The site on this cyclase from Thermococcaceae poses a mixed chemical problem. A loop containing proline and glycine offers exposed backbone, aromatic rings lie nearby, and acidic and basic side chains are scattered around them. An antibody Fv has to fit that shape while compensating for the water it strips from polar groups. All the structures and binding outcomes here come from a model, and none has been measured.

Target sequence: MKLVDLSMSLSKETPTYPGDPKVEIKPWASIGKDGYYMNALSFGEHSGTHVDAPAHFIKSGATIEEVPLERFMGNALVIDVSNLPPKAEITRGVLLDKLGGREVKDKIVLIYTGYSKKAKSEEWRGLSRDGAELLVELSIKAVGIDAPSIDHDFEAHKALLANKVLIFENLINLEKLIGKEFTFIAFPLKIKNGSGSPVRAVAILED

Starting Fv: VH: QVQLQESGPGLVEPSGTLSLTCAVSGGVLINGYLWTWVRQTPGTGLEWIGEISNNESTNYNPSLKSRVTISVDKSKNQFSLKLSSVIAADTAAYYCARANGYIGGIDYWGQGTLVTVSS VL: DIQMTQSPSSLSASVGDRVSITCRASQNVYENLNWYQQKPGKAPKLLINAASNLQSGVPSRVSGSGSGTDFTLTISSLQSEDFATYYCQQYRFRRYTFGQGTKVEIK

Co-folded model of the target and the binder:
């Protein structure tokens, strides 16, 4: 059994969507002064490597604590779209080509764009609405991406979340999993009435 | 009741820098909105200039990006616009405003200030 | 860059008339379209977001419809306070572009 950490560090340098709460880590206590070490944290529910619940965009959608736990884990695979032209959308046609007839019902599909390997860029490939609708038609359990967002216009967010397909964003190290099937696990904090949560995302490889 | 008020010189020389400040009252800059500049002329109508977020991330109109700087002074609850290398076509009414980045709506506007670029 | 074209540029109408203003996007914006009203000497006022959602305090005689590239603002029974200039604005990809405006004048 080997674990691959799919999560970025959560720090004051963690990028956030414009207008969202910043990540703050403030000293609370130190061993020298107080006899223990502790920070106080403040962050938006969609900070760093995180999961979106239906409530993020869907009126009366499930909040993060209402989502059944089995939705946060499962058999997973990586789709590599890092070789697409810059700014190309991840369309239905692209997904059909990259899936190559593989069965993905009830699996977690992770999209590797290559964004996670870049230093500070605002350019990343997003999932188109018709691409998101294909994933819904294929009955996937959840989708993830190694970029700040699954899309640029929120249309893929709406299509996925309306159909209870969870979205994992800001994953890293997906390139290490290309060509493999593995178990993905990423549980949220149990946030009452939450729209999402940071997660510690991991891949479990046998062997 | 968020209120926004533009201030700055109403006259700028060609090739100079247009510099405006927006004072925000009835709210705070760090509360999850996008703080926005829009200008208006009879010839070009309404034109979005750019925006700045609570984490100081900026997003500029590509046509103006090379000349625009938007910044925030959290201690004064103010944000600002600088437009460099101005020309006559930059003569406009300039509005500061508040926008929601999820729905793109600009729900609070300043009263606007006319800036004239003259020789 | 997404161009927004409004028509007509202006129209004349009487109190009680039904008026419609159209807005066309150069490419698909889904429902990412807002409508604003502006009176002389005043800043624009947001009326409708997401093509059809009325803002708080906007009278029900004002409505928006459409998706994709073609959008319509309708005022079902024009009132004296509705004489103004109206602008559409798309916000897909956080790239905001406005239509050139439609002036609604008293006949």
């Amino acid at each position: 059994m080997k674990l691959v950490d799919l999560s970025m560090s959560l720090s004051k340098e963690t990028p956030t969507y414009p207008g969202d709460p910043k990540v703050e880590i403030k000293p609370w206590a130190s061993i020298g002064k107080d006899g223990y070490y502790m920070n106080a944290l403040s962050f938006g529910e969609h900070s760093g490597t995180h999961v979106d619940a239906p409530a993020h965009f869907i009126k009366s959608g499930a909040t993060i604590e209402e989502v059944p736990l089995e939705r946060f884990m499962g058999n997973a695979l990586v789709i590599d779209v890092s070789n697409l032209p810059p700014k190309a959308e991840i369309t239905r046609g692209v997904l059909l080509d990259k899936l190559g007839g593989r069965e993905v019902k009830d699996k977690i599909v992770l999209i590797y764009t290559g964004y996670s390997k870049k230093a500070k860029s605002e350019e990343w490939r997003g999932l188109s609405r018709d691409g998101a609708e294909l994933l819904v038609e294929l009955s996937i359990k959840a989708v993830g991406i190694d970029a700040p967002s699954i899309d640029h216009d929120f249309e893929a967010h709406k299509a996925l979340l309306a159909n209870k397909v969870l979205i994992f964003e800001n994953l890293i190290n997906l390139e290490k999993l290309i060509g493999k099937e593995f178990t993905f696990i990423a549980f949220p904090l149990k946030i009452k009435n939450g729209s999402g949560s940071p997660v510690r995302a991991v891949a479990i490889l046998e062997d | 009741q968020v209120q926004l008020q533009e201030s700055g010189p109403g006259l700028v020389e060609p090739s100079g820098t247009l510099s405006l400040t927006c004072a925000v009252s009835g709210g705070v800059l760090i509360n999850g909105y996008l703080w926005t500049w829009v200008r208006q002329t009879p010839g070009t109508g309404l034109e979005w200039i750019g925006e700045i977020s609570n984490n100081e991330s900026t997003n500029y109109n590509p046509s103006l990006k090379s000349r625009v700087t938007i910044s925030v002074d959290k201690s004064k609850n103010q944000f600002s616009l600088k437009l460099s290398s101005v020309i006559a076509a930059d003569t406009a009414a300039y509005y500061c405003a508040r926008a929601n980045g999820y729905i793109g709506g600009i729900d609070y506007w300043g009263q606007g200030t006319l800036v004239t670029v003259s020789s | 860059d997404i161009q927004m074209t409004q028509s007509p540029s202006s129209l004349s109408a009487s109190v009680g008339d039904r008026v419609s203003i159209t807005c066309r996007a150069s490419q698909n914006v889904y429902e990412n379209l807002n409508w604003y009203q502006q009176k002389p000497g005043k800043a624009p006022k947001l009326l409708i977001n997401a093509a059809s959602n009325l803002q708080s305090g906007v009278p029900s005689r004002v409505s928006g419809s459409g998706s994709g590239t073609d959008f319509t603002l309708t005022i079902s029974s024009l009132q004296s306070e509705d004489f103004a200039t109206y602008y559409c604005q798309q916000y897909r990809f956080r790239r905001y572009t406005f239509g050139q405006g439609t002036k609604v004048e008293i006949k």

Numbering is sequential along each chain. Binder residues are marked VH or VL, and unmarked residues belong to the target. Each design is built on, and compared with, the best one so far, called the incumbent.

The first design is VH Tyr102Arg/VL Asn32Lys/VL Phe93Asn. In CDR-H3, VH Tyr102 packs against Tyr17, His56, Phe57 and Phe154 and hydrogen-bonds to Asp20. VL Asn32 in CDR-L1 grazes Asp153 and Glu155, while VL Phe93 in CDR-L3 rests on His152 and Asp153. Computed binding goes down sharply, and the model finds no dependable pose. Two aromatic side chains are lost at once, but the cost cannot be assigned to any one edit.

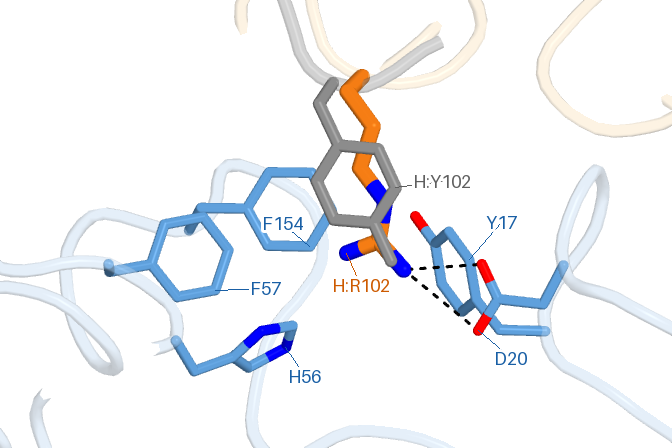
VH Tyr102Arg beside Tyr17, Asp20, His56, Phe57 and Phe154, with the old side chain in gray, the new one in orange and target residues in blue. Each close-up shows one of several predicted models, with close polar atoms joined by dashes; the discussion ignores those that don't recur across predictions.

VH Tyr102Trp replaces only the tyrosine that lies among those target rings and bonds to Asp20. Predicted affinity is much lower, with no reliable placement of the Fv. Tryptophan is bulkier and lacks the hydroxyl, so it may fit poorly or leave Asp20 without a partner. Aromatic character alone does not seem to suffice here.

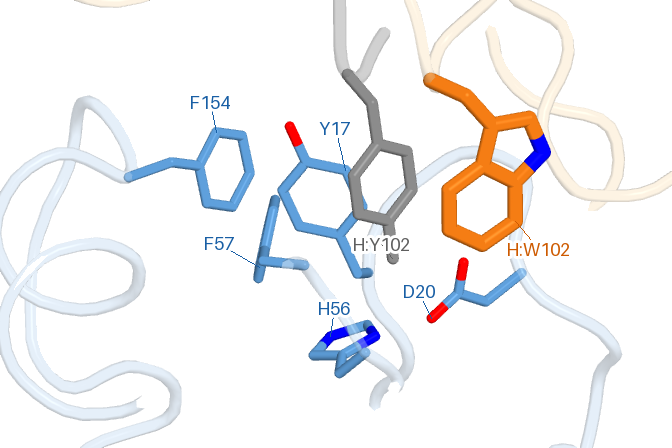
VH Tyr102Trp laid onto the earlier pose, with Tyr17, Asp20, His56, Phe57 and Phe154.

VH Leu29Ile alters a CDR-H1 residue that has no persistent contact with the target. The edit is predicted to destabilize the complex severely, and the pose becomes uncertain. Contacts do not explain this, though a side chain branched next to the backbone could disturb the loop's internal packing.

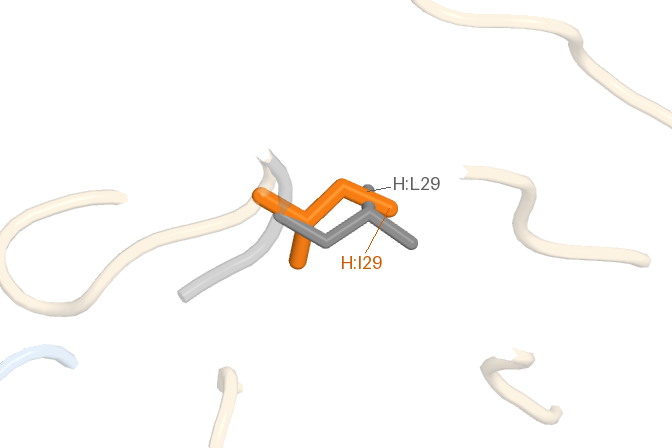
VH Leu29Ile laid onto the earlier pose, with no target residue close enough to draw.

In CDR-L3, VL Arg94Ile replaces an arginine that leans against Pro18. Computed binding goes down a long way, and no trustworthy pose emerges. A hydrophobic residue might seem a natural partner for proline, but the shorter, branched isoleucine may be unable to reproduce arginine's reach or its polar end.

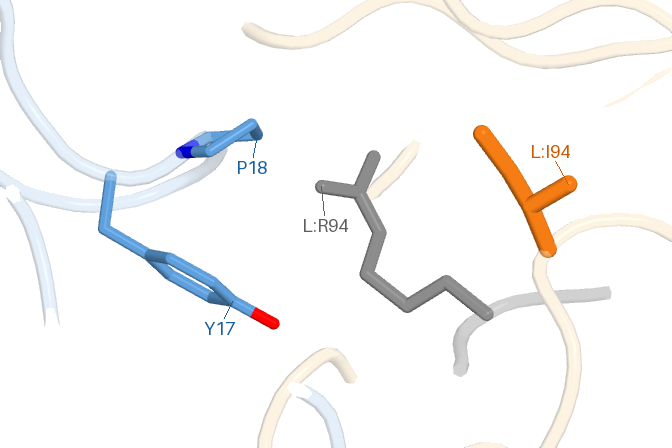
VL Arg94Ile laid onto the earlier pose, near Tyr17 and Pro18.

VH Ser57Val changes a CDR-H2 serine that only brushes Pro18. Predicted affinity is lower, and the model cannot place the Fv with confidence. Such a light contact explains little, but a small polar residue may suit this edge of the interface better than a branched, nonpolar one.

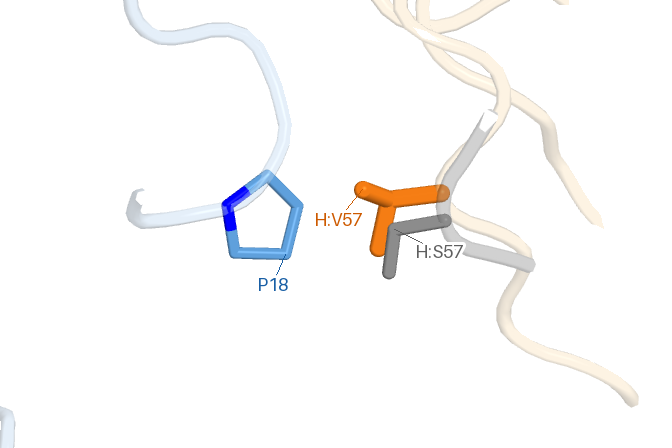
VH Ser57Val beside Pro18.

The next design combines VH Gly32Ser/Asn55Ser/Tyr102Thr. VH Gly32 in CDR-H1 skims Gly19, VH Asn55 in CDR-H2 hydrogen-bonds to both the backbone and side chain of Thr16, and VH Tyr102 contacts Asp20 and the aromatic cluster. The combination is predicted to destabilize the complex greatly, leaving no settled pose. Serine and threonine may be too short to preserve the contacts of asparagine and tyrosine, although this design cannot separate the effects.

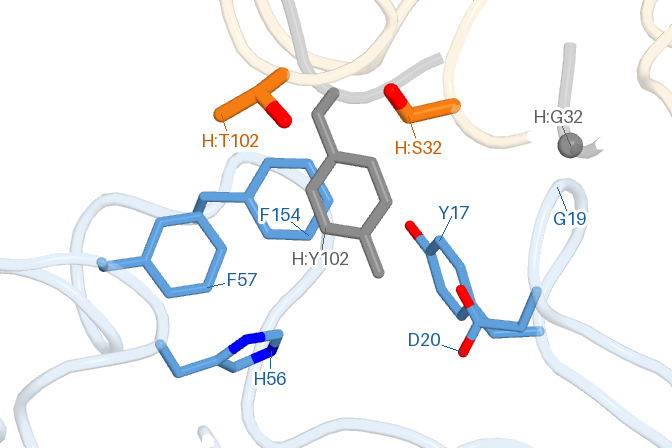
VH Tyr102Thr and VH Gly32Ser with Tyr17, Gly19, Asp20, His56, Phe57 and Phe154.

VH Gly32Ser is then tried alone, at the glycine that lightly touches Gly19. Computed binding goes down, though less than with the triple edit. The serine makes the same faint contact, so the interface offers no clear reason. CDR-H1 may depend on backbone angles that glycine adopts most easily.

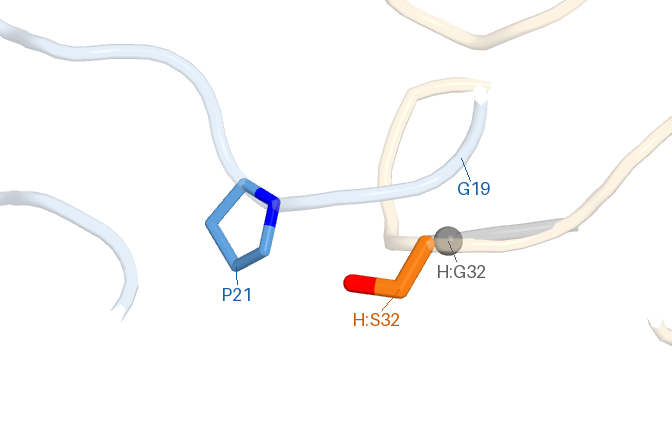
VH Gly32Ser near Gly19 and Pro21.

VL Arg94Met revisits the arginine lying against Pro18. Predicted affinity is far lower, and the pose is unresolved. Methionine is long and flexible, so the branching of isoleucine cannot be the whole explanation at this position. Both replacements remove the positively charged guanidinium group, which may matter to the loop or to the nearby acidic surface, although arginine shows no salt bridge here.

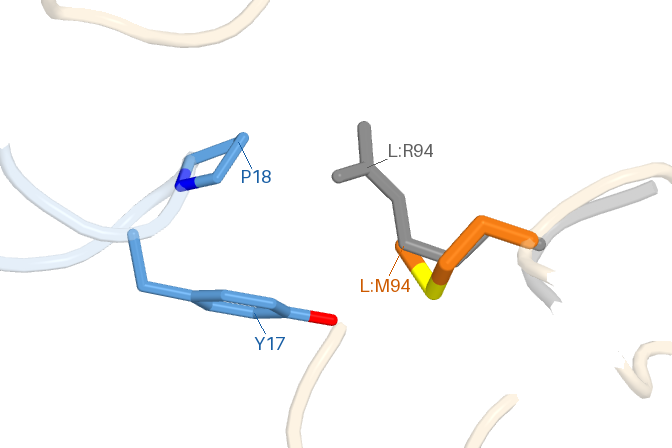
VL Arg94Met laid onto the earlier pose, near Tyr17 and Pro18.

Next comes VH Asn31Asp/VH Tyr102Arg/VL Asn32Lys. VH Asn31 in CDR-H1 has no lasting target contact, VH Tyr102 sits between Asp20 and the rings, and VL Asn32 just reaches Asp153 and Glu155. Computed binding goes up, and this design becomes the incumbent with all three edits carried forward.

VH Arg102 forms a salt bridge with Asp20 and still packs against Tyr17 and Phe154, though no longer against His56 or Phe57. VL Lys32 rests on Asp153 and pairs with Glu155, despite the like charge of Lys158 nearby. VH Asp31 grazes the stretch from Gly19 to Lys22. Elsewhere, VL Glu31 gains a salt bridge with Lys158, VH Ser57 gains a hydrogen bond to Glu122, and VH Asn54 stops packing on Gly19. Better charge matching is a plausible reason for the gain, but no edit is isolated. The arginine and lysine also appear in the first design, which lacks VH Asp31 and gives up VL Phe93.

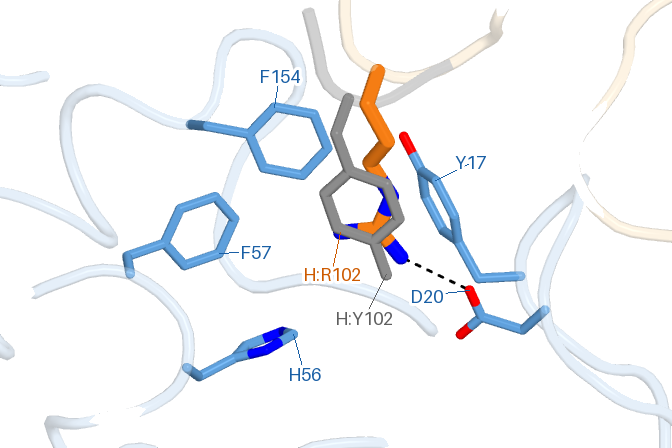
VH Tyr102Arg with Tyr17, Asp20, His56, Phe57 and Phe154.

VL Phe93Tyr adds a hydroxyl to the ring that covers His152 and Asp153. Predicted affinity is essentially unchanged, and the incumbent stays. The tyrosine keeps both contacts and also packs against and hydrogen-bonds to Glu89, while the bond from VH Ser57 to Glu122 disappears. An added hydrogen bond need not yield a net gain, perhaps because its partners must first shed water.

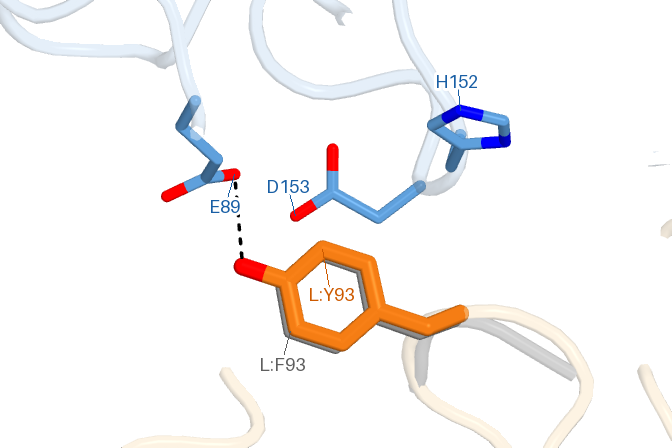
VL Phe93Tyr with Glu89, His152 and Asp153.

VL Phe93Asn puts a small amide in place of that same ring on His152 and Asp153. This edit is predicted to destabilize the complex strongly. The asparagine retains only His152, and VH Arg102 also loses its packing on Phe154. Since tyrosine is tolerated, a broad aromatic face is probably what this position needs. The same edit may account for much of the first design's loss.

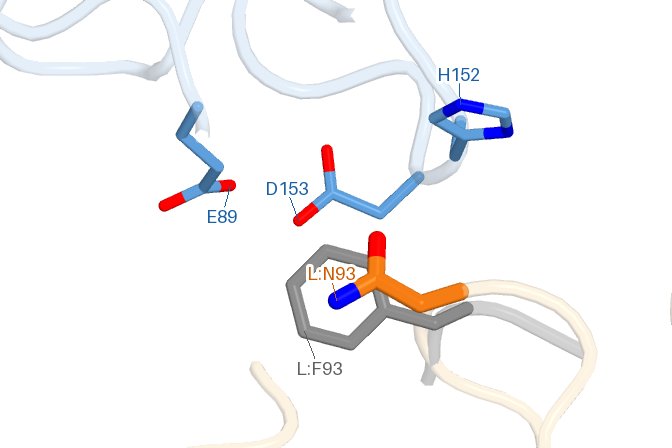
VL Phe93Asn with Glu89, His152 and Asp153.

VH Asn55Asp charges a side chain that, in the incumbent, hydrogen-bonds to the backbone of Thr16. Computed binding goes down. The aspartate makes only glancing contact with Thr16 and Lys22, VH Arg102 no longer packs on Tyr17, and VH Ser57 loses its bond to Glu122. Asparagine can donate a hydrogen bond to a backbone carbonyl and aspartate cannot, which is a likely cause.

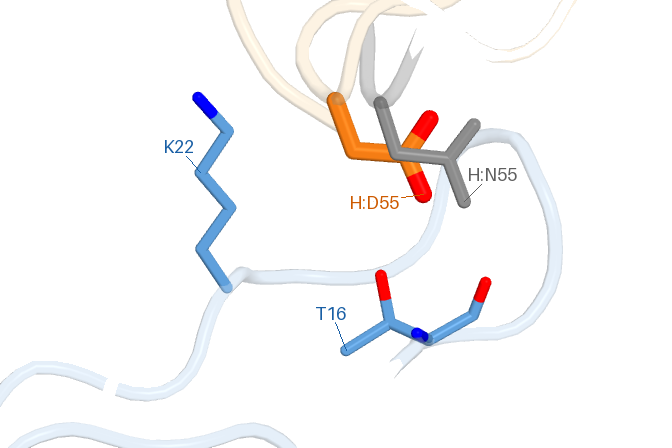
VH Asn55Asp beside Thr16 and Lys22.

VH Leu34Phe/Ser53Gly/Asn54Leu reworks the surface facing the proline loop. VH Leu34 in CDR-H1 and VH Ser53 in CDR-H2 both press on Pro18, while VH Asn54 hydrogen-bonds to the Asp20 backbone and lies against Lys22. Predicted affinity is much lower, with no convincing pose. Crowding by phenylalanine, lost packing at glycine and leucine's inability to hydrogen-bond could each contribute.

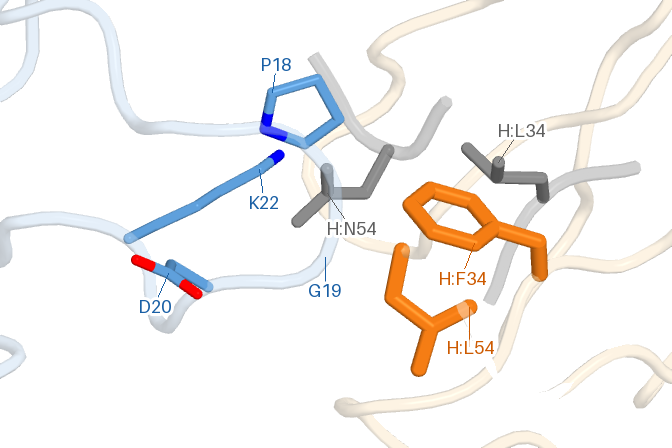
VH Asn54Leu and VH Leu34Phe with Pro18, Gly19, Asp20 and Lys22.

VH Gly101Ser adds a small side chain in CDR-H3, where the glycine makes no regular target contact. The edit is predicted to stabilize the complex, and it is kept in the new incumbent. The serine lightly touches Tyr17, Pro18 and Gly19. VH Asn54 regains its packing on Gly19, while the bond from VH Ser57 to Glu122 is lost. Serine may fill a small gap or restrain the loop beside VH Arg102.

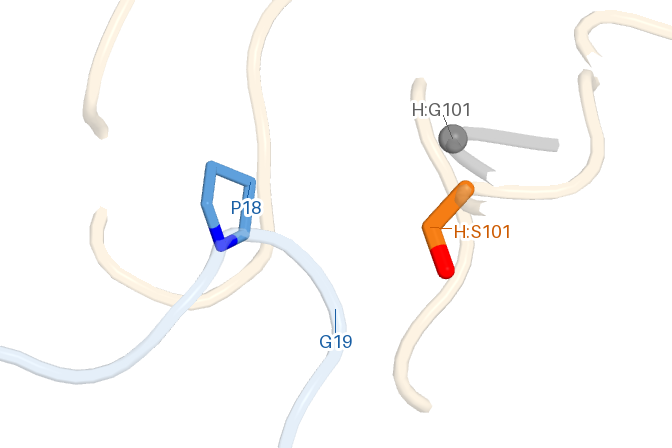
VH Gly101Ser near Pro18 and Gly19.

VL Asn53Asp places a negative charge in CDR-L2, at a residue that does not engage the target. Computed binding stays about level, and the edit is not kept. The aspartate makes no steady contact either, and is probably too far away for its charge to matter.

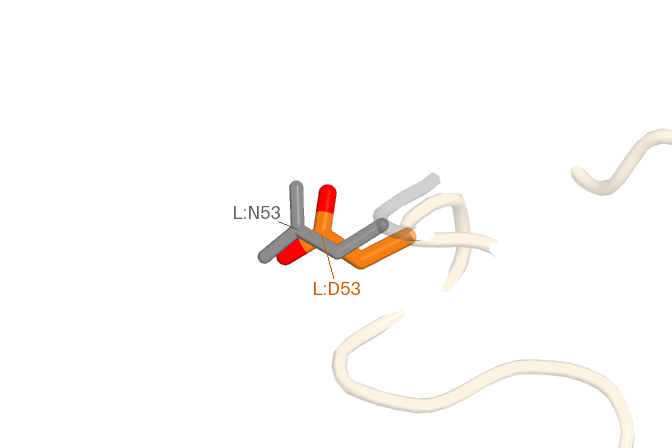
VL Asn53Asp, with no target residue near enough to show.

VH Ile30Thr changes a CDR-H1 residue that also lacks a stable target contact. Predicted affinity is higher, and this design takes over as the incumbent. The threonine gains no steady contact, so the cause is not visible at the interface. It keeps isoleucine's branching while adding polarity, which might suit the loop's shape or its exposure to water.

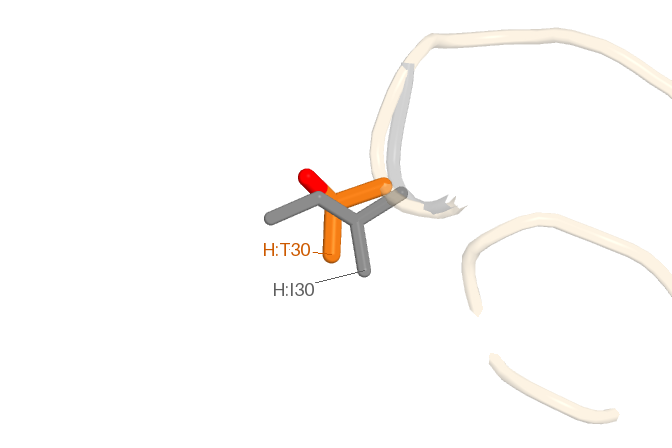
VH Ile30Thr, with no target residue within drawing range.

VL Asn53Asp is tried again on this incumbent, where the asparagine still has no steady target contact. Predicted affinity is about the same, and the incumbent stands. The aspartate again finds no partner, suggesting that this position is indifferent to the swap.

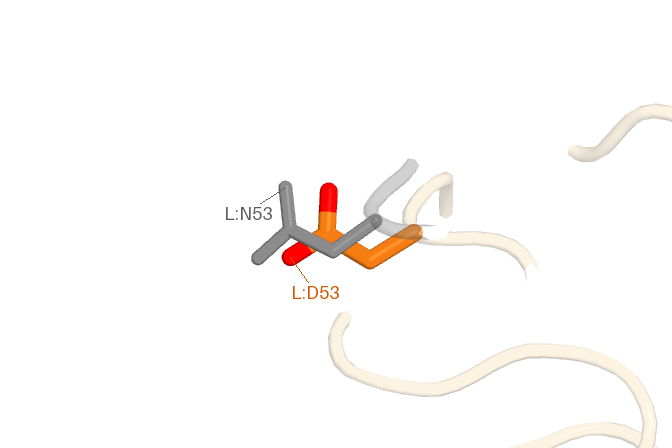
VL Asn53Asp, with no target residue close enough to appear.

The best design overall carries VH Ile30Thr/Asn31Asp/Gly101Ser/Tyr102Arg and VL Asn32Lys. Its predicted affinity is far higher than that of the starting Fv, and its interface is modelled with confidence.

Final Fv: VH: QVQLQESGPGLVEPSGTLSLTCAVSGGVLTDGYLWTWVRQTPGTGLEWIGEISNNESTNYNPSLKSRVTISVDKSKNQFSLKLSSVIAADTAAYYCARANSRIGGIDYWGQGTLVTVSS VL: DIQMTQSPSSLSASVGDRVSITCRASQNVYEKLNWYQQKPGKAPKLLINAASNLQSGVPSRVSGSGSGTDFTLTISSLQSEDFATYYCQQYRFRRYTFGQGTKVEIK

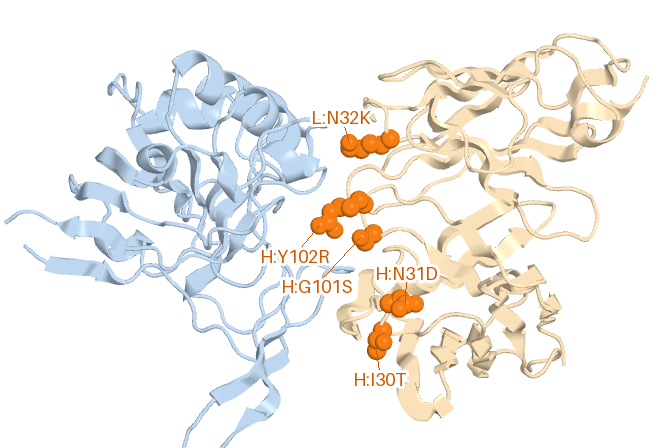
The whole final complex, with the target in pale blue, the binder in pale orange and side chains that differ from the start as orange spheres.

The predictions favor a binder that grips the loop from Thr16 to Asp20 and matches the charges from Asp153 to Lys158. On the loop, they favor asparagines at VH 54 and VH 55 for backbone hydrogen bonds, with VH Ser53 and VL Arg94 against Pro18 and a small serine at VH 101. Arginine at VH 102 pairs with Asp20 while packing on Tyr17 and Phe154. Across the site, VL Lys32 pairs with Glu155, VL Arg92 with Asp153 and VL Glu31 with Lys158. The evidence for VH Arg102 and VL Lys32 comes only as a set with VH Asp31. VL 93 needs an aromatic ring, phenylalanine or tyrosine, over His152 and Asp153.

The modelled results argue against a small amide at VL 93, tryptophan at VH 102, aspartate at VH 55, and hydrophobic replacements for VL Arg94 or VH Ser57. CDR-H1 calls for care even where it hardly meets the target: the predictions favor keeping VH Leu29 and VH Gly32, with threonine at VH 30.